# Editing a minibinder against a Clostridium PhnB-like protein

The target is a PhnB-like domain-containing protein from Clostridium, possibly just one domain of it. The binder is a helical minibinder of 68 residues.

Target sequence: MALELAPFLFMNGRGNEAIEFYKEALNAEVIFKQTKDCSNNDKISSYITYSIVKIGETNINISDVFPGMDYQEGNQVSICINLDDVQEAKRIYEKLIEGGEIMSELKKTHFSPAHALIKDKFGIIFQIYTTIK

Starting binder: SVEREAVEFARNVLRELTKDPNSPKAKELLEENGIDLEGVKKVVKYYKGDKGKVMIFLTPLYLNIAAQ

Modelled complex:
């Protein structure tokens, strides 16, 4: 097996919501999903124990943080979405900004017909980068 | 250790599925941990039976279950 990089995203109890969001926004395909349903009389919670999600040519892992694991959002890592279709970039942008933060709005730049930087509602930072066909 | 348990789990499941994709022993090992056999079979097919990739799937799956 050759060396591969695979982003592993930790969510703060919203793992399944994130997976469904990426199915809509990024046409993600769920390859595998393991959940743990934790019910108590005060609160019902469902966690993603482990998942494999395919987005384009990349597999990513999504899991909720374990009990006792600290959860903190950072700002030094982004996932770059590369494509050559400006209309699809617009669609993705409009979905990803729902409940999120626009760090740099979708616009034409010197290097891309449509470029954006977004922190989505789960704290994941995406860069949208279209290339010229 | 839980890490050794995870590796042993993964090796046992992989060994059984190599013998028989519907191995009753693999199904039992998986179900003891709340894991669906059909889901695992889908991953094995997705990785085209690559044993290294299946091990890298099963080992952290077990560890994550144990951590919760």

The site lies mostly on the target's strands, where Ile31, Phe32, Tyr50 and Ile52 offer hydrophobic surface alongside the polar Gln34, Thr49, Lys54 and Asn59. It also takes in Met1 and Glu4 at the target's N-terminus. The binder meets it mainly with its third and fourth helices.

Every structure and binding outcome here is a computer prediction, not a measurement. Each mutant is made from, and compared with, the baseline, meaning the best design so far.

1. Is K48G likely to make the binder stickier toward the target? No, predicted binding is about the same. The binder's Lys48 sits in a loop and has no lasting contact with the target, and neither does the glycine that replaces it. Removing this charged side chain seems to take nothing from the interface. The starting design remains the baseline.

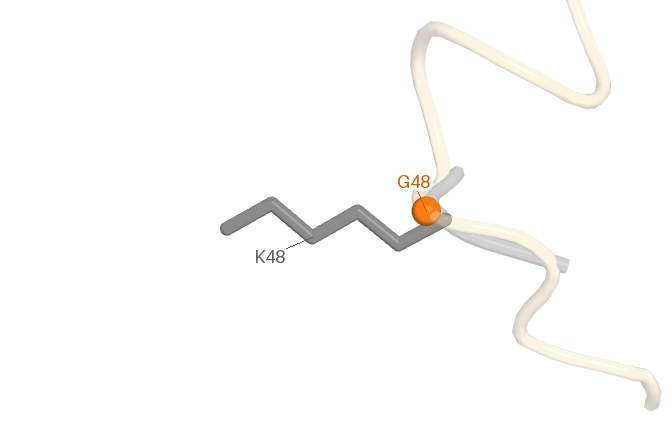
K48G, with no target residue near enough to draw; close-ups show the old side chain in gray, the new one in orange and target residues in blue. Here and below, any dashes link polar atoms that lie close in one sampled model; the text follows the consensus of the predictions, so the two can differ.

2. Would G34F/Y46F hurt how this binder sticks to the target? Yes, it is predicted to hurt badly. In the baseline, the binder's loop residue Gly34 makes a backbone hydrogen bond to target Gln34. Its Tyr46, on helix 3, rests against target Ile31, Lys54 and Asn59 and hydrogen-bonds to that asparagine. The mutant cannot be placed reliably on the target, so its contacts are unknown. A bulky ring may disturb the loop, or the missing hydroxyl may matter, but neither edit can be singled out. Both are dropped.

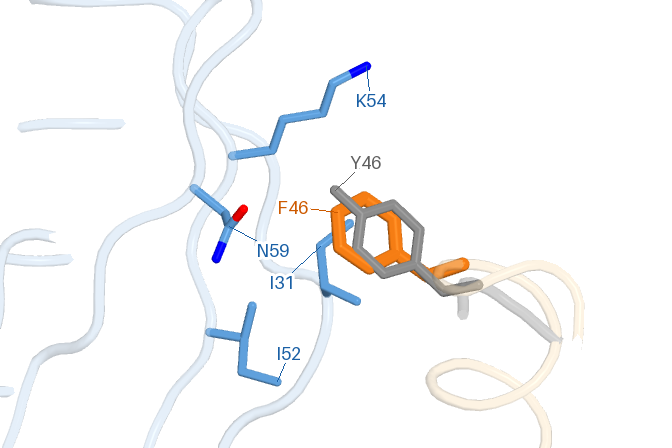
Y46F with target Ile31, Ile52, Lys54 and Asn59.

3. P60M: keep or toss, binding-wise? Keep; predicted binding improves. The binder's Pro60, in helix 4, lies against target Tyr50, and so does the methionine. Nearby, binder Asn64 gains contact with that tyrosine and gives up its hydrogen bond to the backbone of target Thr49. Proline lacks the amide hydrogen that a regular helix uses, so methionine may suit the helix better while fitting more flexibly against the ring. This mutant becomes the baseline.

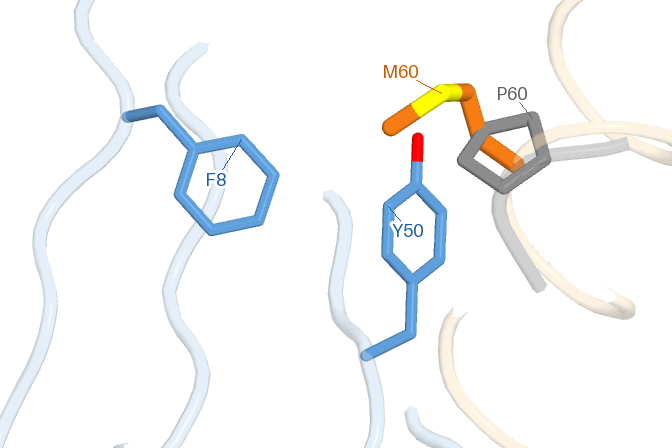
P60M with target Phe8 and Tyr50.

4. If we make K53R, do we lose affinity? No, computed affinity is kept, with no clear gain. The binder's Lys53, on helix 4, touches target Met1 and forms a salt bridge with target Glu4, and arginine does the same. Either long, positive side chain appears to serve, and the baseline retains lysine.

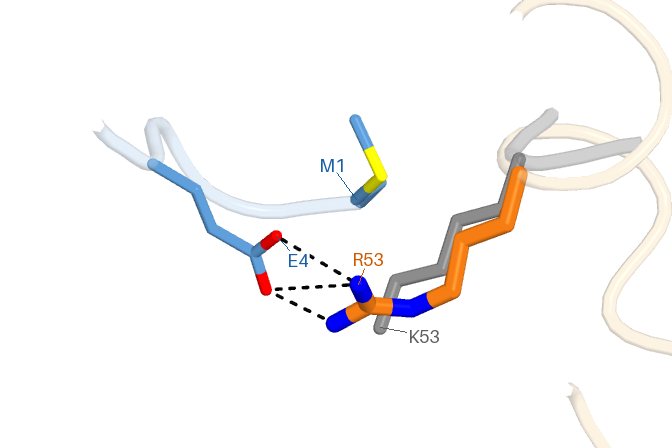
K53R with target Met1 and Glu4.

5. So if we introduce V43I, does binding go down? Yes, it is predicted to drop. The binder's Val43, on helix 3, sits against target Phe32. Isoleucine keeps that contact, but the neighbouring binder Lys42 loses its hydrogen bond to the backbone of target Val30. The extra carbon may nudge a closely fitted helix out of place, so added hydrophobic bulk is not automatically useful. Valine stays.

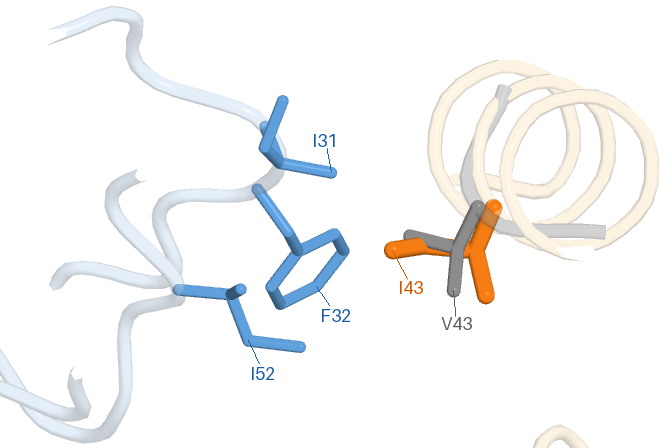
V43I with target Ile31, Phe32 and Ile52.

6. Is G39Y/V40F likely to make the binder stickier? No, it is expected to be far less sticky. The binder's Gly39 and Val40, both on helix 3, only graze target Phe32. With aromatic rings at both positions, no dependable bound arrangement emerges. A light contact need not mean there is room to fill, and crowding is a plausible cause, though either edit could be responsible. The baseline stands.

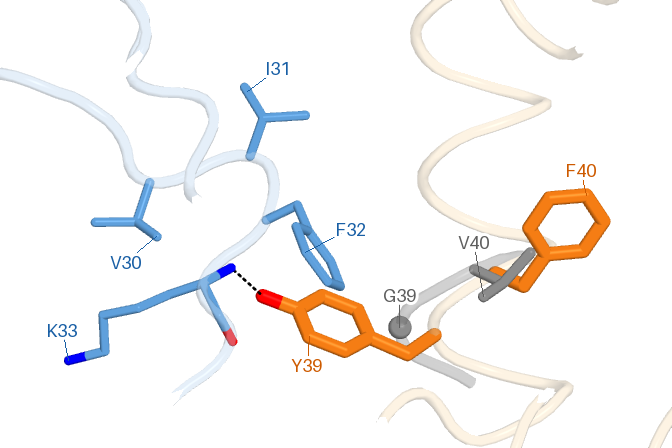
G39Y/V40F with target Val30, Ile31, Phe32 and Lys33.

7. Would K42R/V43Y hurt how the binder sticks? Yes, the predicted harm is large. In the baseline, binder Lys42 leans on target Ile31 and hydrogen-bonds to the backbone of target Val30, while binder Val43 meets target Phe32. The mutant's placement is too uncertain to read contacts from. Since even isoleucine is unfavorable at position 43, tyrosine may well be too big, although the arginine could also contribute. Neither edit is kept.

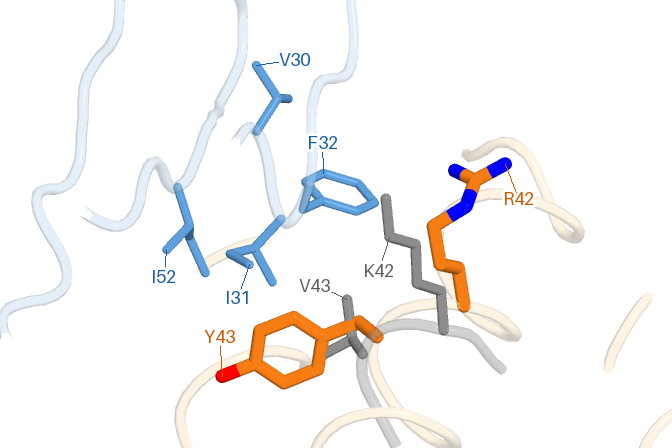
K42R/V43Y with target Val30, Ile31, Phe32 and Ile52.

8. K53R/N64M: keep or toss? Keep; modelled binding improves. Binder Arg53 repeats lysine's contacts with target Met1 and Glu4. Further along helix 4, binder Asn64 touches target Thr49 and Tyr50, whereas methionine also reaches target Phe8 and Val65. Binder Ala67 shifts from target Phe66 to Pro67, and binder Gln68 gains a hydrogen bond to target Thr49. Because K53R alone makes little difference on this same baseline, N64M is the likely source of the gain, probably by extending a nonpolar side chain into hydrophobic surroundings. Both edits enter the baseline.

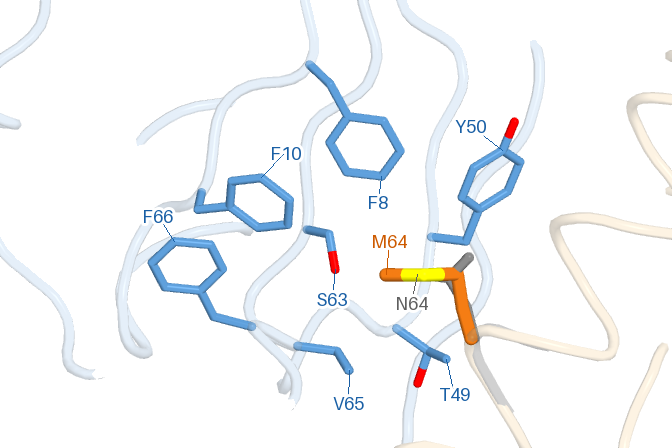
N64M with target Phe8, Thr49, Tyr50, Val65 and Phe66 among the residues drawn.

9. If we make L61Y, do we lose affinity? Yes, predicted affinity falls sharply. The binder's Leu61, on helix 4, nestles against target Phe32, Gln34 and Tyr50. Tyrosine has the same partners, but the interface shifts around it. Binder Met64 loses target Val65, binder Ile65 loses target Gln34, and binder Ala67 moves from target Pro67 back to Phe66. A new contact between binder Ile35 and target Phe32 does not compensate. The larger ring seems to displace the end of the helix, and leucine stays.

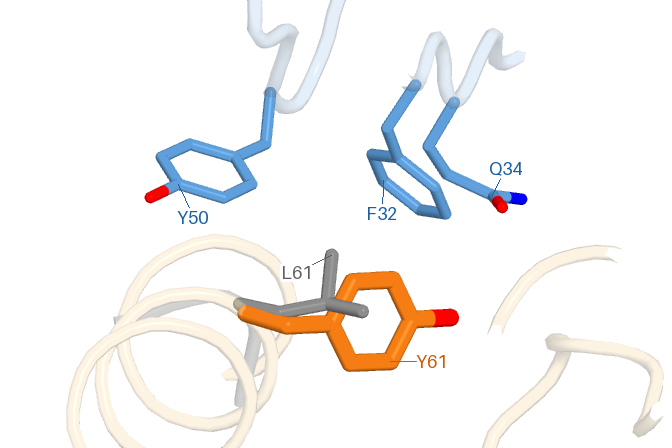
L61Y with target Phe32, Gln34 and Tyr50.

10. If we introduce Y46R/I56V, does binding go down? Yes, computed binding drops steeply. Binder Arg46 still touches target Ile31 and finds a salt bridge with target Glu29, but it lacks tyrosine's hydrogen bond to target Asn59 and puts a positive charge near target Lys54. Binder Lys42 also loses its hold on target Val30 and Ile31. On helix 4, binder Val56 touches target Met1 just as isoleucine does. Charge repulsion is a reasonable suspect, though the edits are not tested apart. Both are discarded.

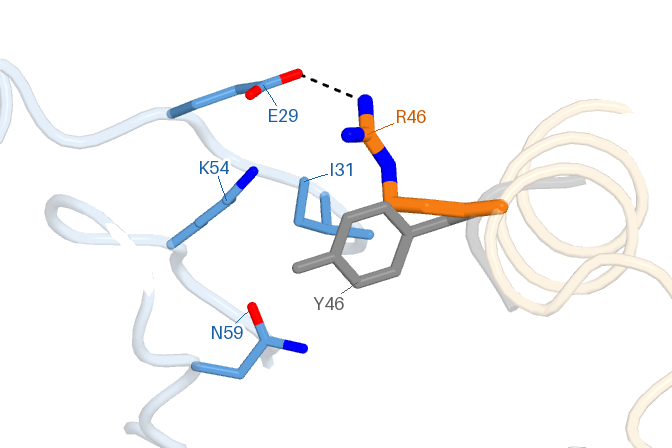
Y46R with target Glu29, Ile31, Lys54 and Asn59.

11. Is G39L/Y46Q likely to make the binder stickier? No, it is predicted to be much less sticky. Binder Leu39 presses on target Phe32, which glycine only brushes. Binder Gln46 keeps target Ile31 but loses tyrosine's contacts with target Lys54 and Asn59, including the hydrogen bond. The cost could come from those losses, from crowding at position 39, or from both. The baseline is unchanged.

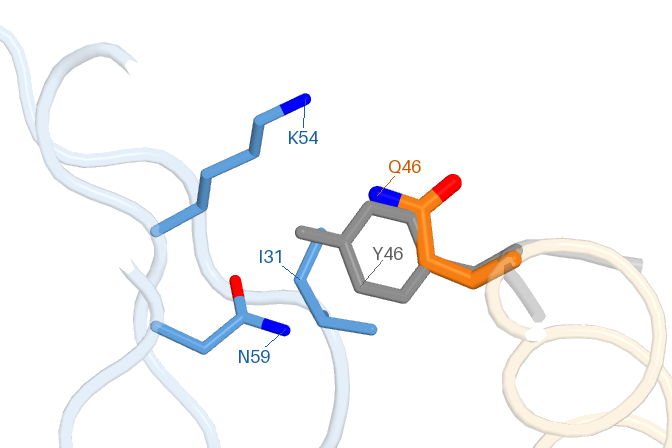
Y46Q with target Ile31, Lys54 and Asn59.

12. Would Y47N/L61M hurt how the binder sticks? Yes, it is expected to hurt a great deal. The binder's Tyr47, on helix 3, only skims target Ile52 and Asn59 in this baseline, and asparagine makes no persistent contact. Binder Met61 keeps target Phe32 but lacks leucine's contacts with target Gln34 and Tyr50, and binder Ile65 also comes away from that glutamine. An unbranched chain may fill leucine's space poorly, although losing the tyrosine could matter too. Neither edit is carried forward.

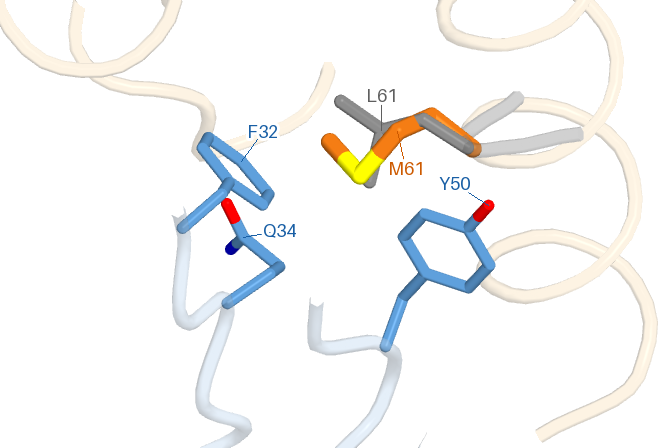
L61M with target Phe32, Gln34 and Tyr50.

13. L61G: keep or toss, binding-wise? Toss; predicted binding worsens greatly. Where binder Leu61 fits against target Phe32, Gln34 and Tyr50, glycine manages only a faint touch on the tyrosine. Binder Ala67 also loses target Pro67, and binder Gln68 loses both its contact with target Lys36 and its hydrogen bond to target Thr49. Read alongside L61Y, this suggests that leucine's size and shape seat the end of helix 4.

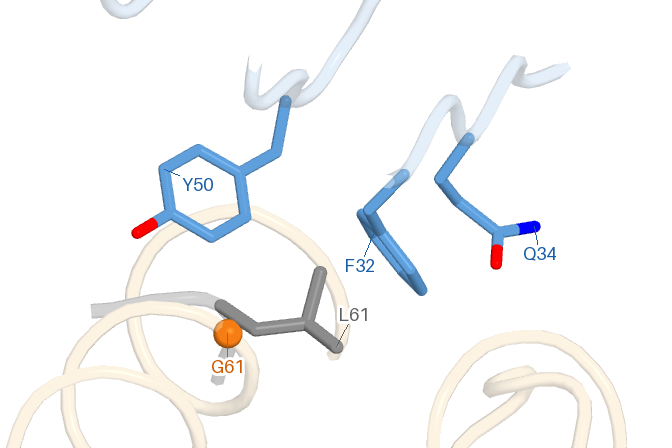
L61G with target Phe32, Gln34 and Tyr50.

14. If we make Y46E, do we lose affinity? No, modelled affinity is about the same. Like tyrosine, binder Glu46 lies against target Ile31, Lys54 and Asn59 and hydrogen-bonds to the asparagine. It adds a salt bridge with target Lys54, while binder Lys42 gains one with target Glu29. An aromatic ring therefore seems dispensable if these partners stay engaged. The salt bridges bring no clear benefit, perhaps because charged groups must shed water to pair. The baseline keeps tyrosine.

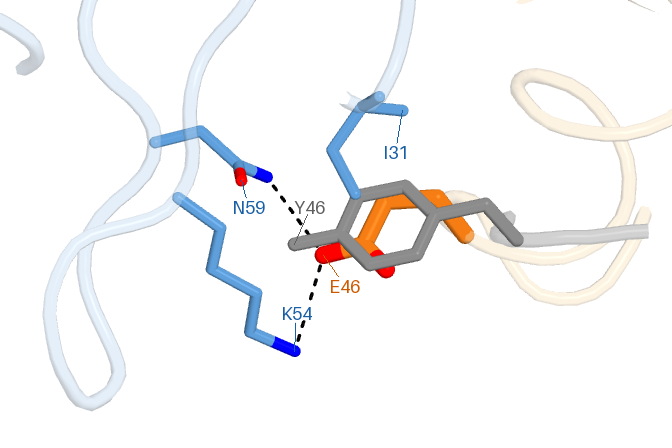
Y46E with target Ile31, Lys54 and Asn59.

15. So if we introduce I56G/M60Y, does binding go down? Yes, it is predicted to drop. Binder Gly56 gives up isoleucine's contact with target Met1. Binder Tyr60 keeps methionine's partner, target Tyr50, and adds target Phe8, but binder Met64 loses both of those rings, and binder Tyr46 slips off target Lys54. The new tyrosine may compete with Met64 for space, and glycine may loosen the helix, but their effects cannot be separated. The baseline stands.

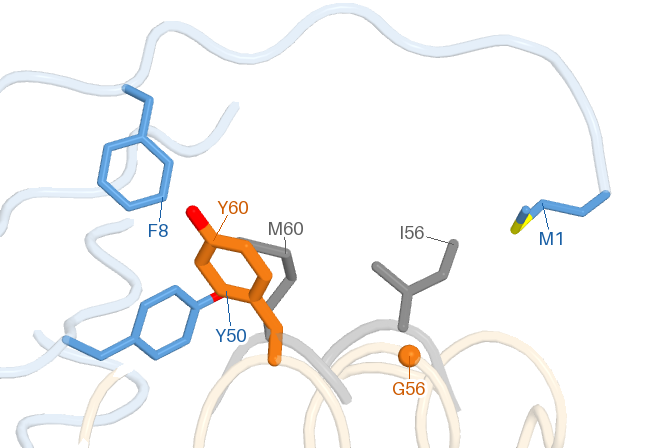
I56G/M60Y with target Met1, Phe8 and Tyr50.

16. Is E28A/I56R likely to make the binder stickier? Yes, it is predicted to be stickier. Binder position 28, on helix 2, has no sustained target contact as either glutamate or alanine. Binder Arg56 keeps isoleucine's contact with target Met1 and adds a salt bridge with target Glu4, which binder Arg53 already engages. Arginine's hydrocarbon stem and charged tip suit this mixed patch. That is a plausible reason for the gain, though an indirect effect of E28A cannot be excluded. Both edits join the baseline.

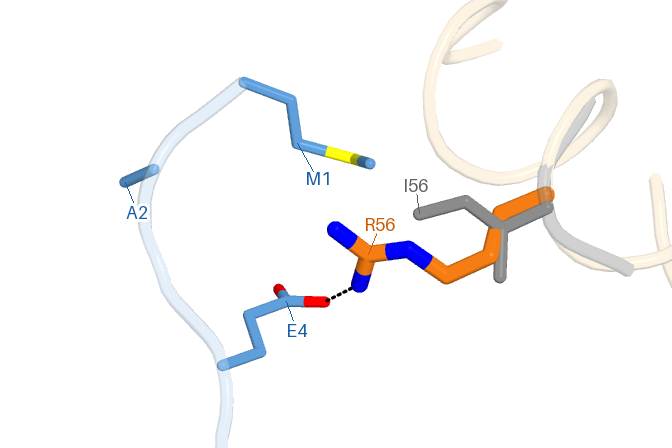
I56R with target Met1, Ala2 and Glu4.

17. Would F57L/A67V hurt how the binder sticks? Yes, it is predicted to hurt severely. The binder's Phe57, on helix 4, spans target Phe32, Tyr50 and Ile52, and leucine no longer reaches the isoleucine. Near the helix's end, binder Val67 touches target Pro67 as alanine does. Binder Arg56 loses its salt bridge with target Glu4, and binder Ile65 loses target Gln34. Leucine may leave the hydrophobic centre underfilled, but the bulkier valine could share the blame. Both edits are dropped.

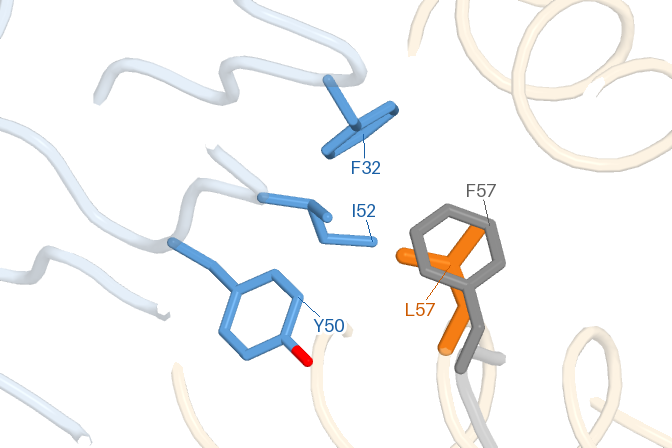
F57L with target Phe32, Tyr50 and Ile52.

The best design overall is mutant 16, which carries E28A/K53R/I56R/P60M/N64M. It is predicted to bind far better than the starting design, and its interface is modelled with confidence.

Final binder: SVEREAVEFARNVLRELTKDPNSPKAKALLEENGIDLEGVKKVVKYYKGDKGRVMRFLTMLYLMIAAQ

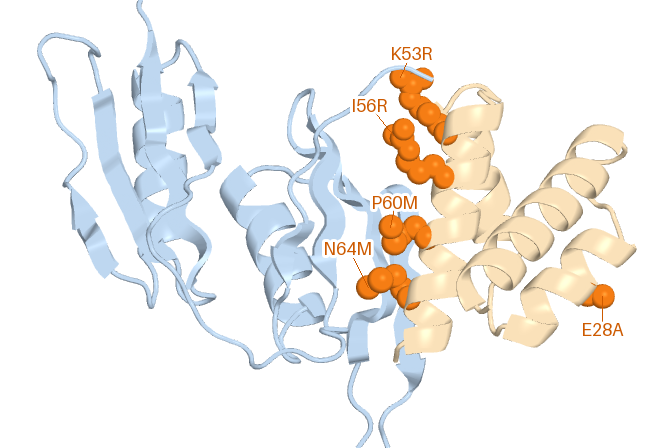
The whole final complex, with the target in pale blue, the binder in pale orange and the side chains that differ from the start as orange spheres.

What does this target want from a binder? The predictions favor a well-fitted hydrophobic face on helix 4. The binder's Phe57 and Leu61 cover target Phe32 and Tyr50, and leucine does far better at position 61 than tyrosine or glycine. Flexible methionines suit binder positions 60 and 64, both meeting target Tyr50 and the latter reaching target Phe8 and Val65. Long, positive side chains suit target Met1 and Glu4, with lysine or arginine at binder position 53 and, on the evidence of a paired edit, arginine at 56.

On helix 3, the predictions favor a compact valine at binder position 43, with binder Lys42 able to reach the backbone of target Val30. Binder position 46 does best with a side chain that engages target Ile31 and Lys54 and hydrogen-bonds to target Asn59, as tyrosine and glutamate both do.

The predictions argue most directly against proline at binder position 60, extra bulk at 43 and a large change of size at 61. More tentatively, since the evidence comes from paired edits, they discourage large side chains at binder positions 34, 39 and 40, a smaller one at 57, and a positive charge beside target Lys54.